Minibinder mutations against a Rhodospirillales STAS domain-containing protein

Target sequence: MPLNHTLSRNGNVLTIKLSGDFSFSENMAFRTVVDAVVSSGASSVEVDLTGIGSLDSAALSMLILLRERLAKAGGTLTLVKPPPQVDRILEVVDFGKLFTIVR

Starting binder sequence: ESFYFNLFIYLDDDDKSFKFTFEFNPDENSAEERDEFREIARLFFLLMKYMFKNQGITKSMKESAEEFWEFFRENFGDDEDVEEFLEFLESL

Backbone model:
């Protein structure tokens, strides 16, 4: 299932809602989303993982990129509602040390 | 042609696995595309470092990561984070 995203804002929080399978072929397109979100000036960004069926290493790398870019701009990134399979991957890579993860 | 990098990390024997996948064609990419691939490849090294710290590493995984490291230097030149990854890998 291809990756889809929507952007929404509620107060000071910008949410990137993802659905589908986040694979390597999606990385370059998602890089555009990263640039847009960082350029928006949002100080609090959430990535909603509820609709994600699968992640691979490229998806995890893009999440790290987004975090790094937001941090340089003074913003923060929170990962929200990872499905069980995704959450186990996040635990294995110890993303709790890099991200706030809200379940 | 295209360079393919695949590395499997097994989480619970064979029930769950994680696959590192990178595909790059140096002969057919624009300068902008090469810059984007370089950044993605750099981030793969950071991600591998986090996973190897938490999972442990086989000799096969180490050899594959070293091949990817050599590929990176050959195509993208030196990078501080990528050199740090090699030092980490050698310490295992």
């Amino acid at each position: 299932m291809p990756l889809n995203h929507t952007l929404s804002r509620n107060g000071n929080v910008l949410t990137i809602k993802l659905s589908g399978d986040f694979s390597f072929s999606e990385n370059m397109a998602f890089r555009t989303v990263v640039d847009a979100v960082v350029s928006s000036g949002a100080s609090s960004v959430e990535v909603d993982l509820t609709g994600i069926g699968s992640l691979d290493s490229a998806a995890l790398s893009m999440l790290i990129l987004l975090r790094e870019r937001l941090a340089k701009a003074g913003g923060t990134l929170t990962l929200v509602k990872p499905p069980p399979q995704v959450d186990r991957i996040l635990e294995v890579v110890d993303f709790g040390k890099l991200f706030t993860i809200v379940r | 042609e295209s360079f393919y990098f695949n590395l499997f990390i097994y989480l619970d024997d064979d029930d769950k696995s994680f696959k590192f996948t990178f595909e790059f064609n140096p002969d057919e990419n624009s300068a902008e595309e090469r810059d984007e691939f370089r950044e993605i490849a750099r981030l793969f090294f950071l991600l591998m470092k986090y996973m190897f710290k938490n999972q442990g590493i086989t000799k096969s995984m180490k050899e594959s990561a070293e091949e990817f490291w050599e590929f990176f230097r050959e195509n993208f030149g030196d990078d501080e984070d990528v050199e740090e990854f090699l030092e980490f890998l050698e310490s295992l």

The target site was mostly helical, with nonpolar residues such as L60, M62, I64, L65, V92, V93 and F95 among charged ones such as R31, E68, R88 and D94. All structures and binding effects here were predicted from modelled interfaces, not measured. Each step mutated the parent, the best design up to that point, beginning with a 92-residue binder that had no reliably modelled placement on the target.

Step 1. K19I in the binder's second strand and L43Y in its first helix reduced predicted binding. Neither parent nor variant docked convincingly, so contacts could not explain the difference. The starting design remained the parent.

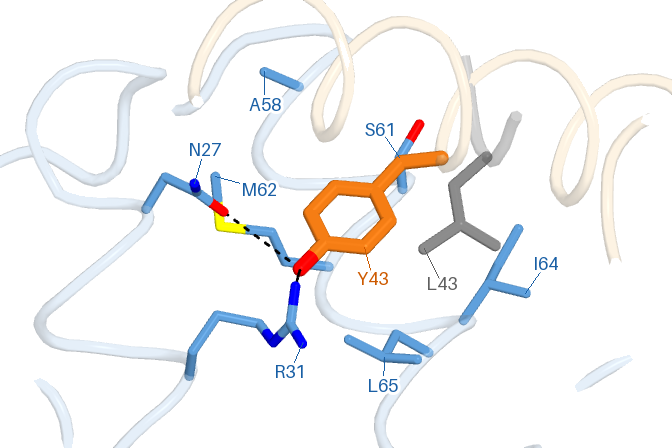
L43Y near target S61, I64 and L65, with the old side chain gray, the new one orange and target residues blue. These views use one predicted model apiece and draw its polar contacts as dashes; the text counts only contacts that most of the models share.

Step 2. Predicted binding improved with E36F and Q55R, both in the first helix. The binder now had a defined position, with F36 against target N27, M28, R31, M62 and L65, and R55 against target V92. A phenyl ring plausibly suited that partly nonpolar patch better than a carboxylate, although neither mutation was tested alone. Both were carried forward.

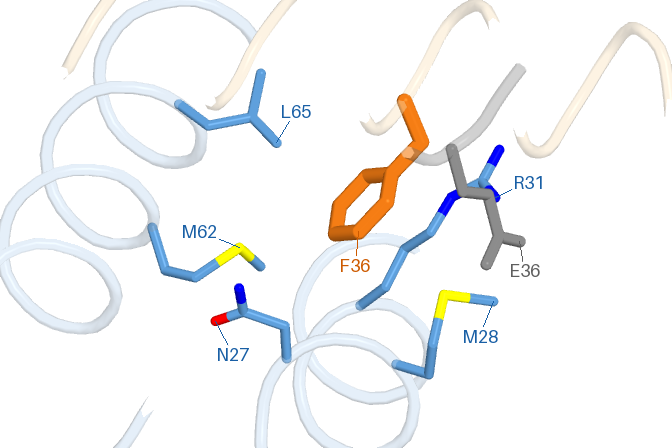
E36F with target N27, M28, R31, M62 and L65.

Step 3. L11A, F36Y and R42A greatly reduced predicted binding, and the defined placement vanished. In the parent, L11 had touched target V92 and R42 had formed a salt bridge with target E68. Alanine shortened both side chains, while tyrosine added a hydroxyl to the closely surrounded ring at 36. Any of these could have been costly, and the parent was kept.

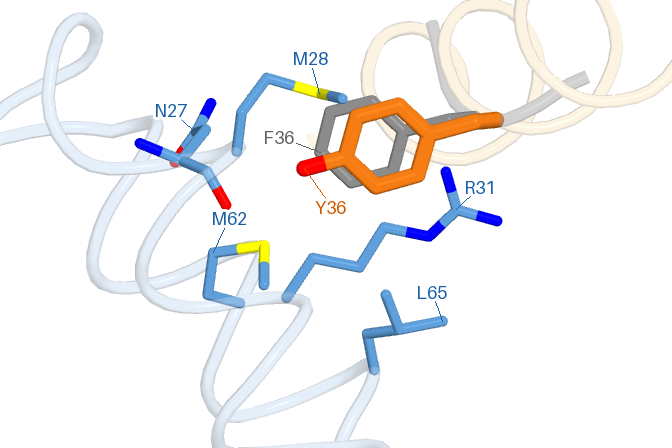
F36Y laid onto the parent's pose, beside target N27, M28, R31, M62 and L65.

Step 4. With D12Y, K19Y, F22W and E32K, predicted binding was sharply reduced and docking became uncertain. Binder D12 and E32 had formed salt bridges with target R88 and R31. Tyrosine removed one negative charge and lysine reversed the other, a likely penalty beside arginines. Bulkier side chains at 19 and 22 may also have disturbed the second strand. None was retained.

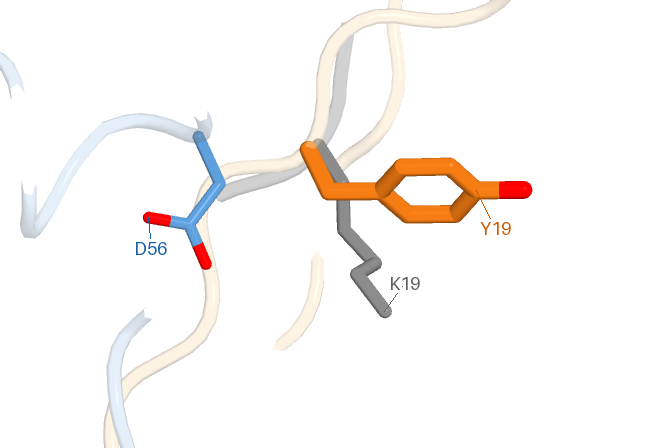
K19Y beside target D56.

Step 5. The strand mutations D13F and F20L strongly reduced predicted binding, leaving no dependable placement. Binder D13 had made no lasting target contact and F20 had rested against target S57, which offered little explanation for so large a drop. The parent stood.

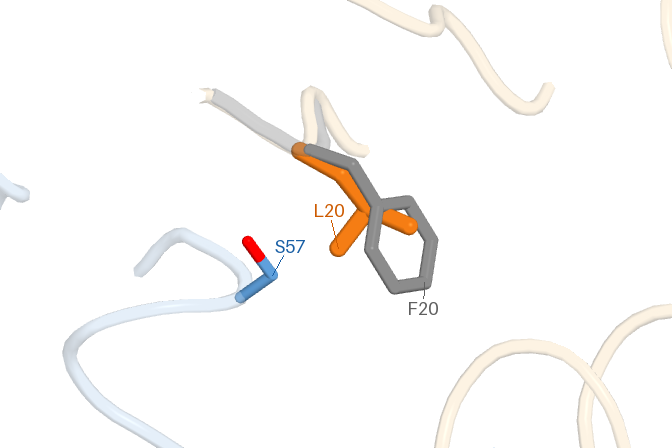
F20L laid onto the parent's pose, beside target S57.

Step 6. D13F and F20L, now joined by L43S and Y50H in the first helix, greatly improved predicted binding. Binder Y50 had touched target V93, whereas H50 hydrogen-bonded to the backbone of target V93 and D94 and lay against D94 and L98. S43 kept the leucine's contacts with target S61 and I64 and added L65, perhaps because a smaller side chain let the helix settle closer. F13 grazed target V92, and L20 met target A58. Comparison with step 5 credited the reversal to the helix pair, without separating its members. All four entered the parent.

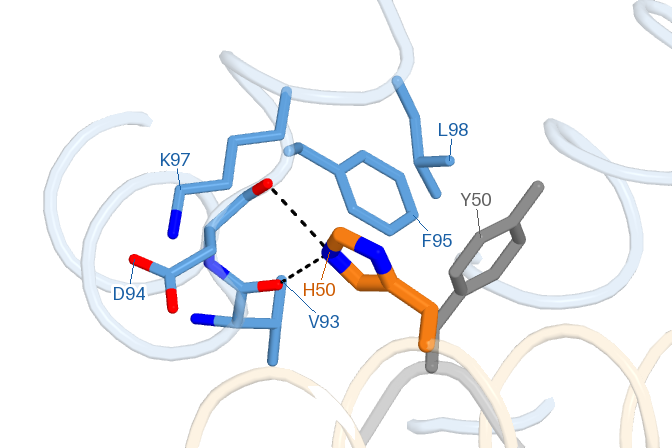
Y50H with target V93, D94, F95, K97 and L98, the old binder laid onto the new pose.

Step 7. L11V, F18Y and F24M, all in the binder's strands, improved predicted binding. V11 still touched target V92. The ring at 18 moved from target V93 to V92 and gained a hydrogen bond to target R88, as a tyrosine hydroxyl would allow. Binder M24 reached target F24, where its predecessor had made no steady contact. Binder T21 also gained a backbone-to-backbone hydrogen bond with target S57. The gain belonged to the set, and this design became the parent.

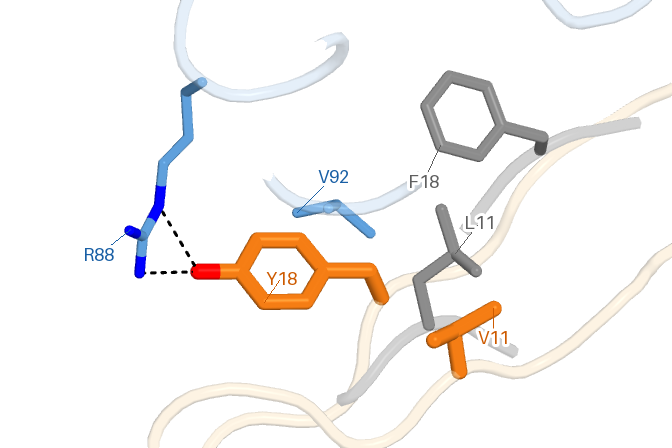
F18Y and L11V with target R88 and V92, the old binder laid onto the new pose.

Step 8. Predicted binding was reduced by L20T, T21Q, M24V and H50W. Binder W50 preserved the histidine's backbone hydrogen bonds and added target F95, but the three mutated strand positions lost steady contact, including the bonds from 21 to target S57. Binder Y18 also lost its bond to target R88. Loosening along the strand seemed the likelier cause, and the set was dropped.

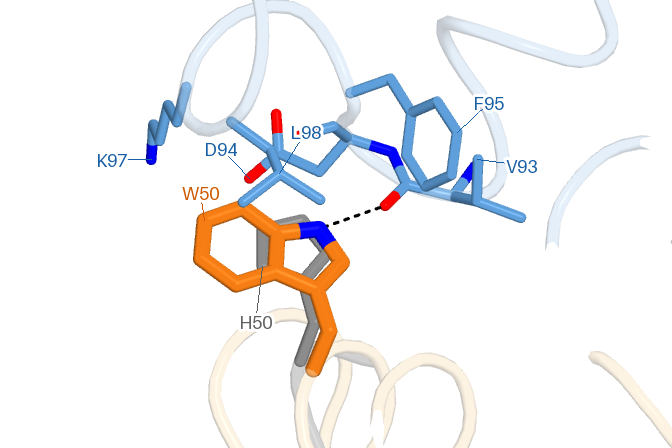
H50W with target V93, D94, F95, K97 and L98.

Step 9. F22N, E23L, E32Y and F36M caused a large reduction in predicted binding. The small, polar N22 gave up target S57 and A58, Y32 exchanged the salt bridge with target R31 for contact with M28, and M36 no longer reached target L65. L23 settled against target F24, apparently too little to compensate. The parent was retained.

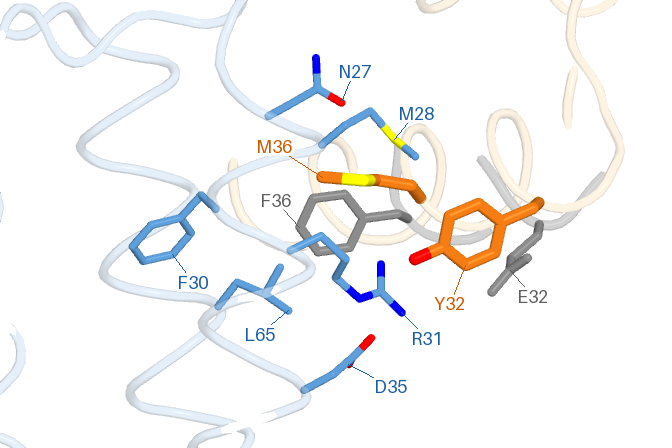
F36M and E32Y near target N27, M28, R31 and L65.

Step 10. Y18M and F44L reduced predicted binding substantially. Methionine, lacking a hydroxyl, lost the hydrogen bond to target R88 and shifted from target V92 to S57 and V93. In the helix, L44 only brushed target S57 and S61, where the phenylalanine had sat firmly against S57. Binder T21 lost its backbone pairing too, suggesting a displaced strand. Neither mutation was kept.

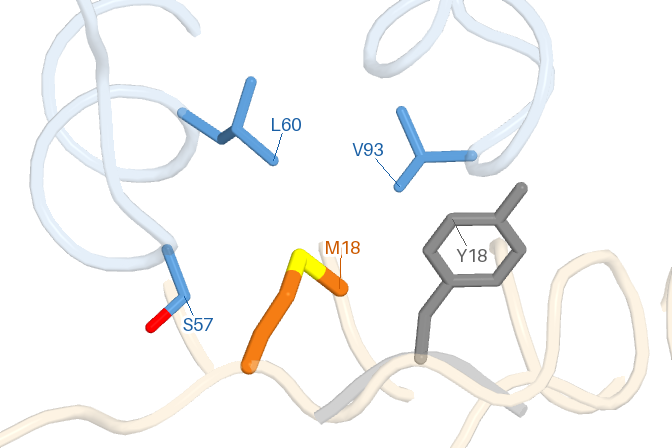
Y18M with target S57, L60 and V93, the old binder laid onto the new pose.

Step 11. Under Y18R, T21S, F37W and L47Y, predicted binding was greatly reduced. Binder R18 touched target I89 but lost R88 and V92, possibly through repulsion between arginines. S21 no longer hydrogen-bonded to target S57. In the helix, W37 gained a hydrogen bond to target N27 and Y47 added target V93, so the contacts pointed more toward the strand mutations. The parent stayed.

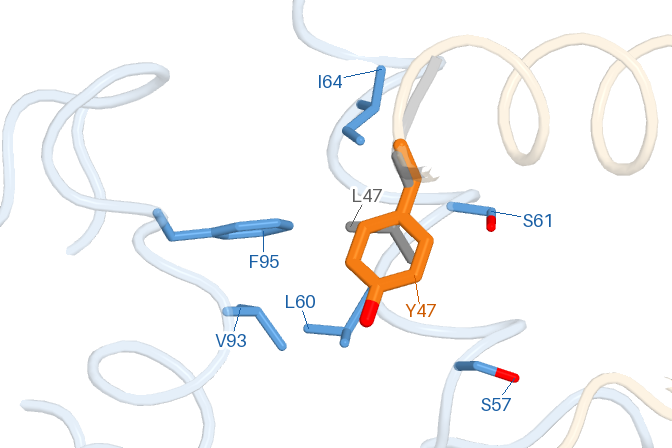
L47Y among target L60, I64, V93 and F95.

Step 12. A large reduction in predicted binding followed E32Q, F36L and L47V in the first helix. Neutral Q32 lost the salt bridge to target R31, L36 lost target L65, and the shorter V47 kept target F95 but not L60 or I64. Lost charge pairing and poorer filling of the nonpolar surface could both have contributed. The variant was set aside.

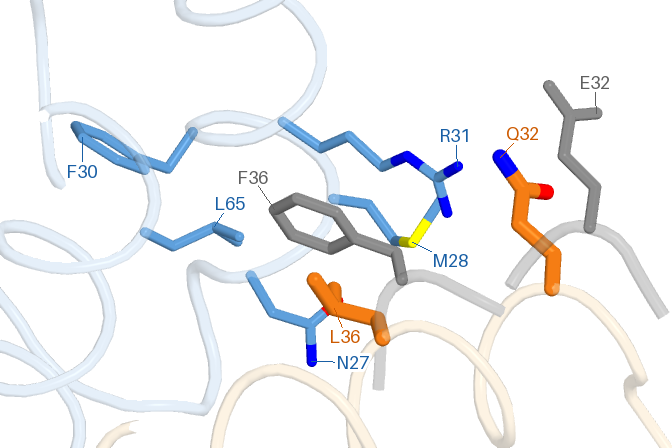
F36L and E32Q near target N27, M28, R31 and L65.

Step 13. Y18A and S43N reduced predicted binding. N43 touched the same target residues as the serine, S61, I64 and L65. A18, however, lost the bond to target R88 and scarcely reached V92, and binder F13 left target R88, E91 and V92. This suggested that the tyrosine helped seat the neighboring ring. The parent was not replaced.

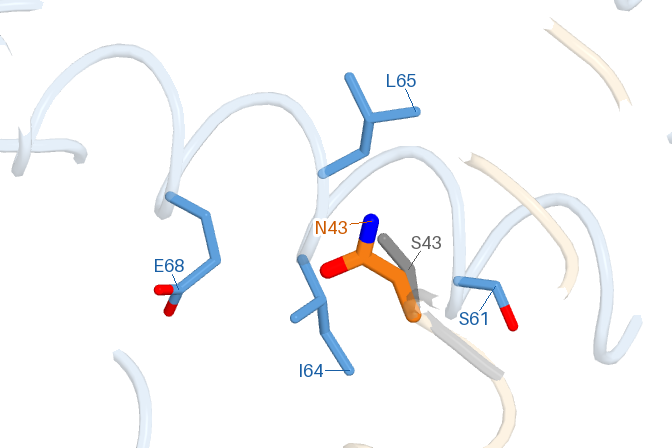
S43N with target S61, I64, L65 and E68.

Step 14. F13L, F22I and I40V gave reduced predicted binding. V40 still met target F24 and M62, but L13 lost the ring's contacts with target R88, E91 and V92, and I22 kept only target A58. The binder's salt bridge and hydrogen bond to target R88 also disappeared. The aliphatic replacements may have covered too little surface, and none was adopted.

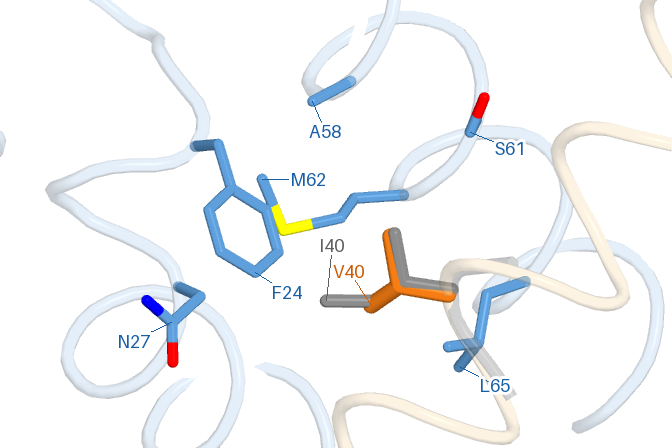
I40V near target F24, M62 and L65.

Step 15. Predicted binding was reduced with L20P, F22I and F44Y. P20 lay against target S57, I22 moved from target S57 and A58 to F24, and Y44 added target S61. Farther along the strand, binder Y18 lost target R88 and V92. Proline lacks a backbone NH and may have distorted the strand. The parent was kept.

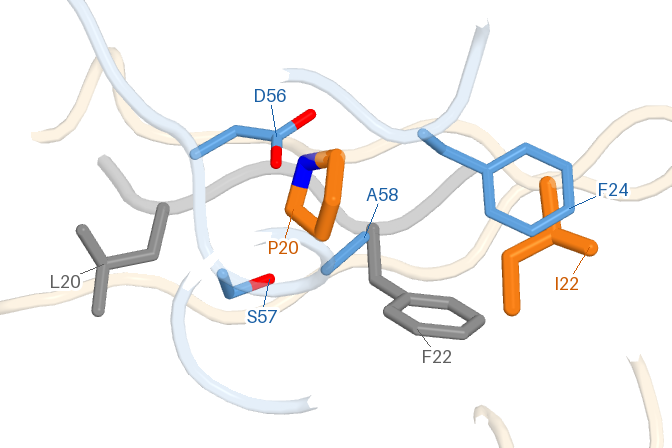
F22I and L20P with target F24, D56, S57 and A58, the old binder laid onto the new pose.

Step 16. M24F and L47F left predicted binding essentially unchanged. Binder F24 touched target F24 as the methionine had, and F47 added target V93 to L60, I64 and F95. Small losses at binder S43 and H50 may have offset that gain. Both rings appeared tolerated together, but neither was carried forward.

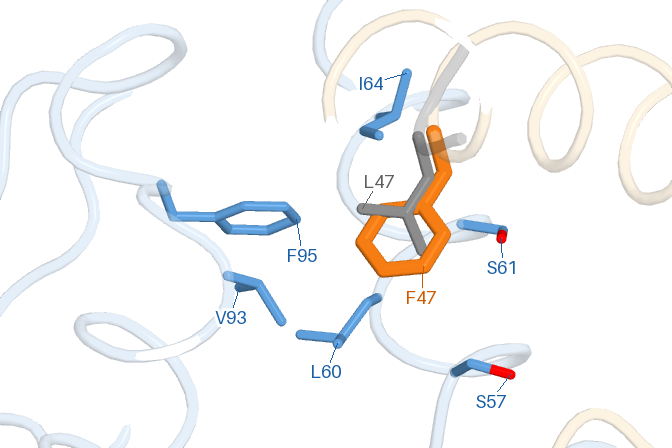
L47F among target L60, I64, V93 and F95.

The best design came from step 7 and carried L11V, D13F, F18Y, F20L, F24M, E36F, L43S, Y50H and Q55R. Its interface was confidently modelled, and its predicted binding was greatly improved over the start.

Final binder sequence: ESFYFNLFIYVDFDDKSYKLTFEMNPDENSAEERDFFREIARSFFLLMKHMFKNRGITKSMKESAEEFWEFFRENFGDDEDVEEFLEFLESL

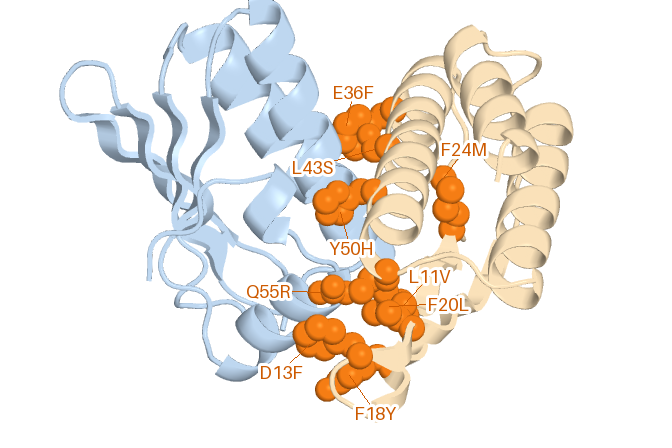
The final complex, with the target pale blue, the binder pale orange and side chains that differ from the start as orange spheres.

The predictions favored a binder that laid a helix along the target's nonpolar surface, with strands alongside, although every step combined mutations and single-position preferences remained inferences. On the helix, they favored phenylalanine at 36 against target N27, R31 and L65, hydrophobic residues at 37 and 40 against target F24, and leucine or phenylalanine at 47 against target L60, I64 and F95. A small serine at 43 suited the target's S61 region, while H50 and R55 supplied hydrogen bonds to the target backbone from E91 to D94. Acidic binder residues at 14, 32 and 39 paired with target R88, R31 and R69.

On the strands, the predictions favored F13 and Y18 at target R88 and V92, backbone pairing between binder T21 and target S57, and F22 over target S57 and A58. They argued against removing the negative charge at 32, adding positive charges beside the target's arginines, shrinking the side chains at 13, 18, 22, 36 or 47, and putting proline in the second strand.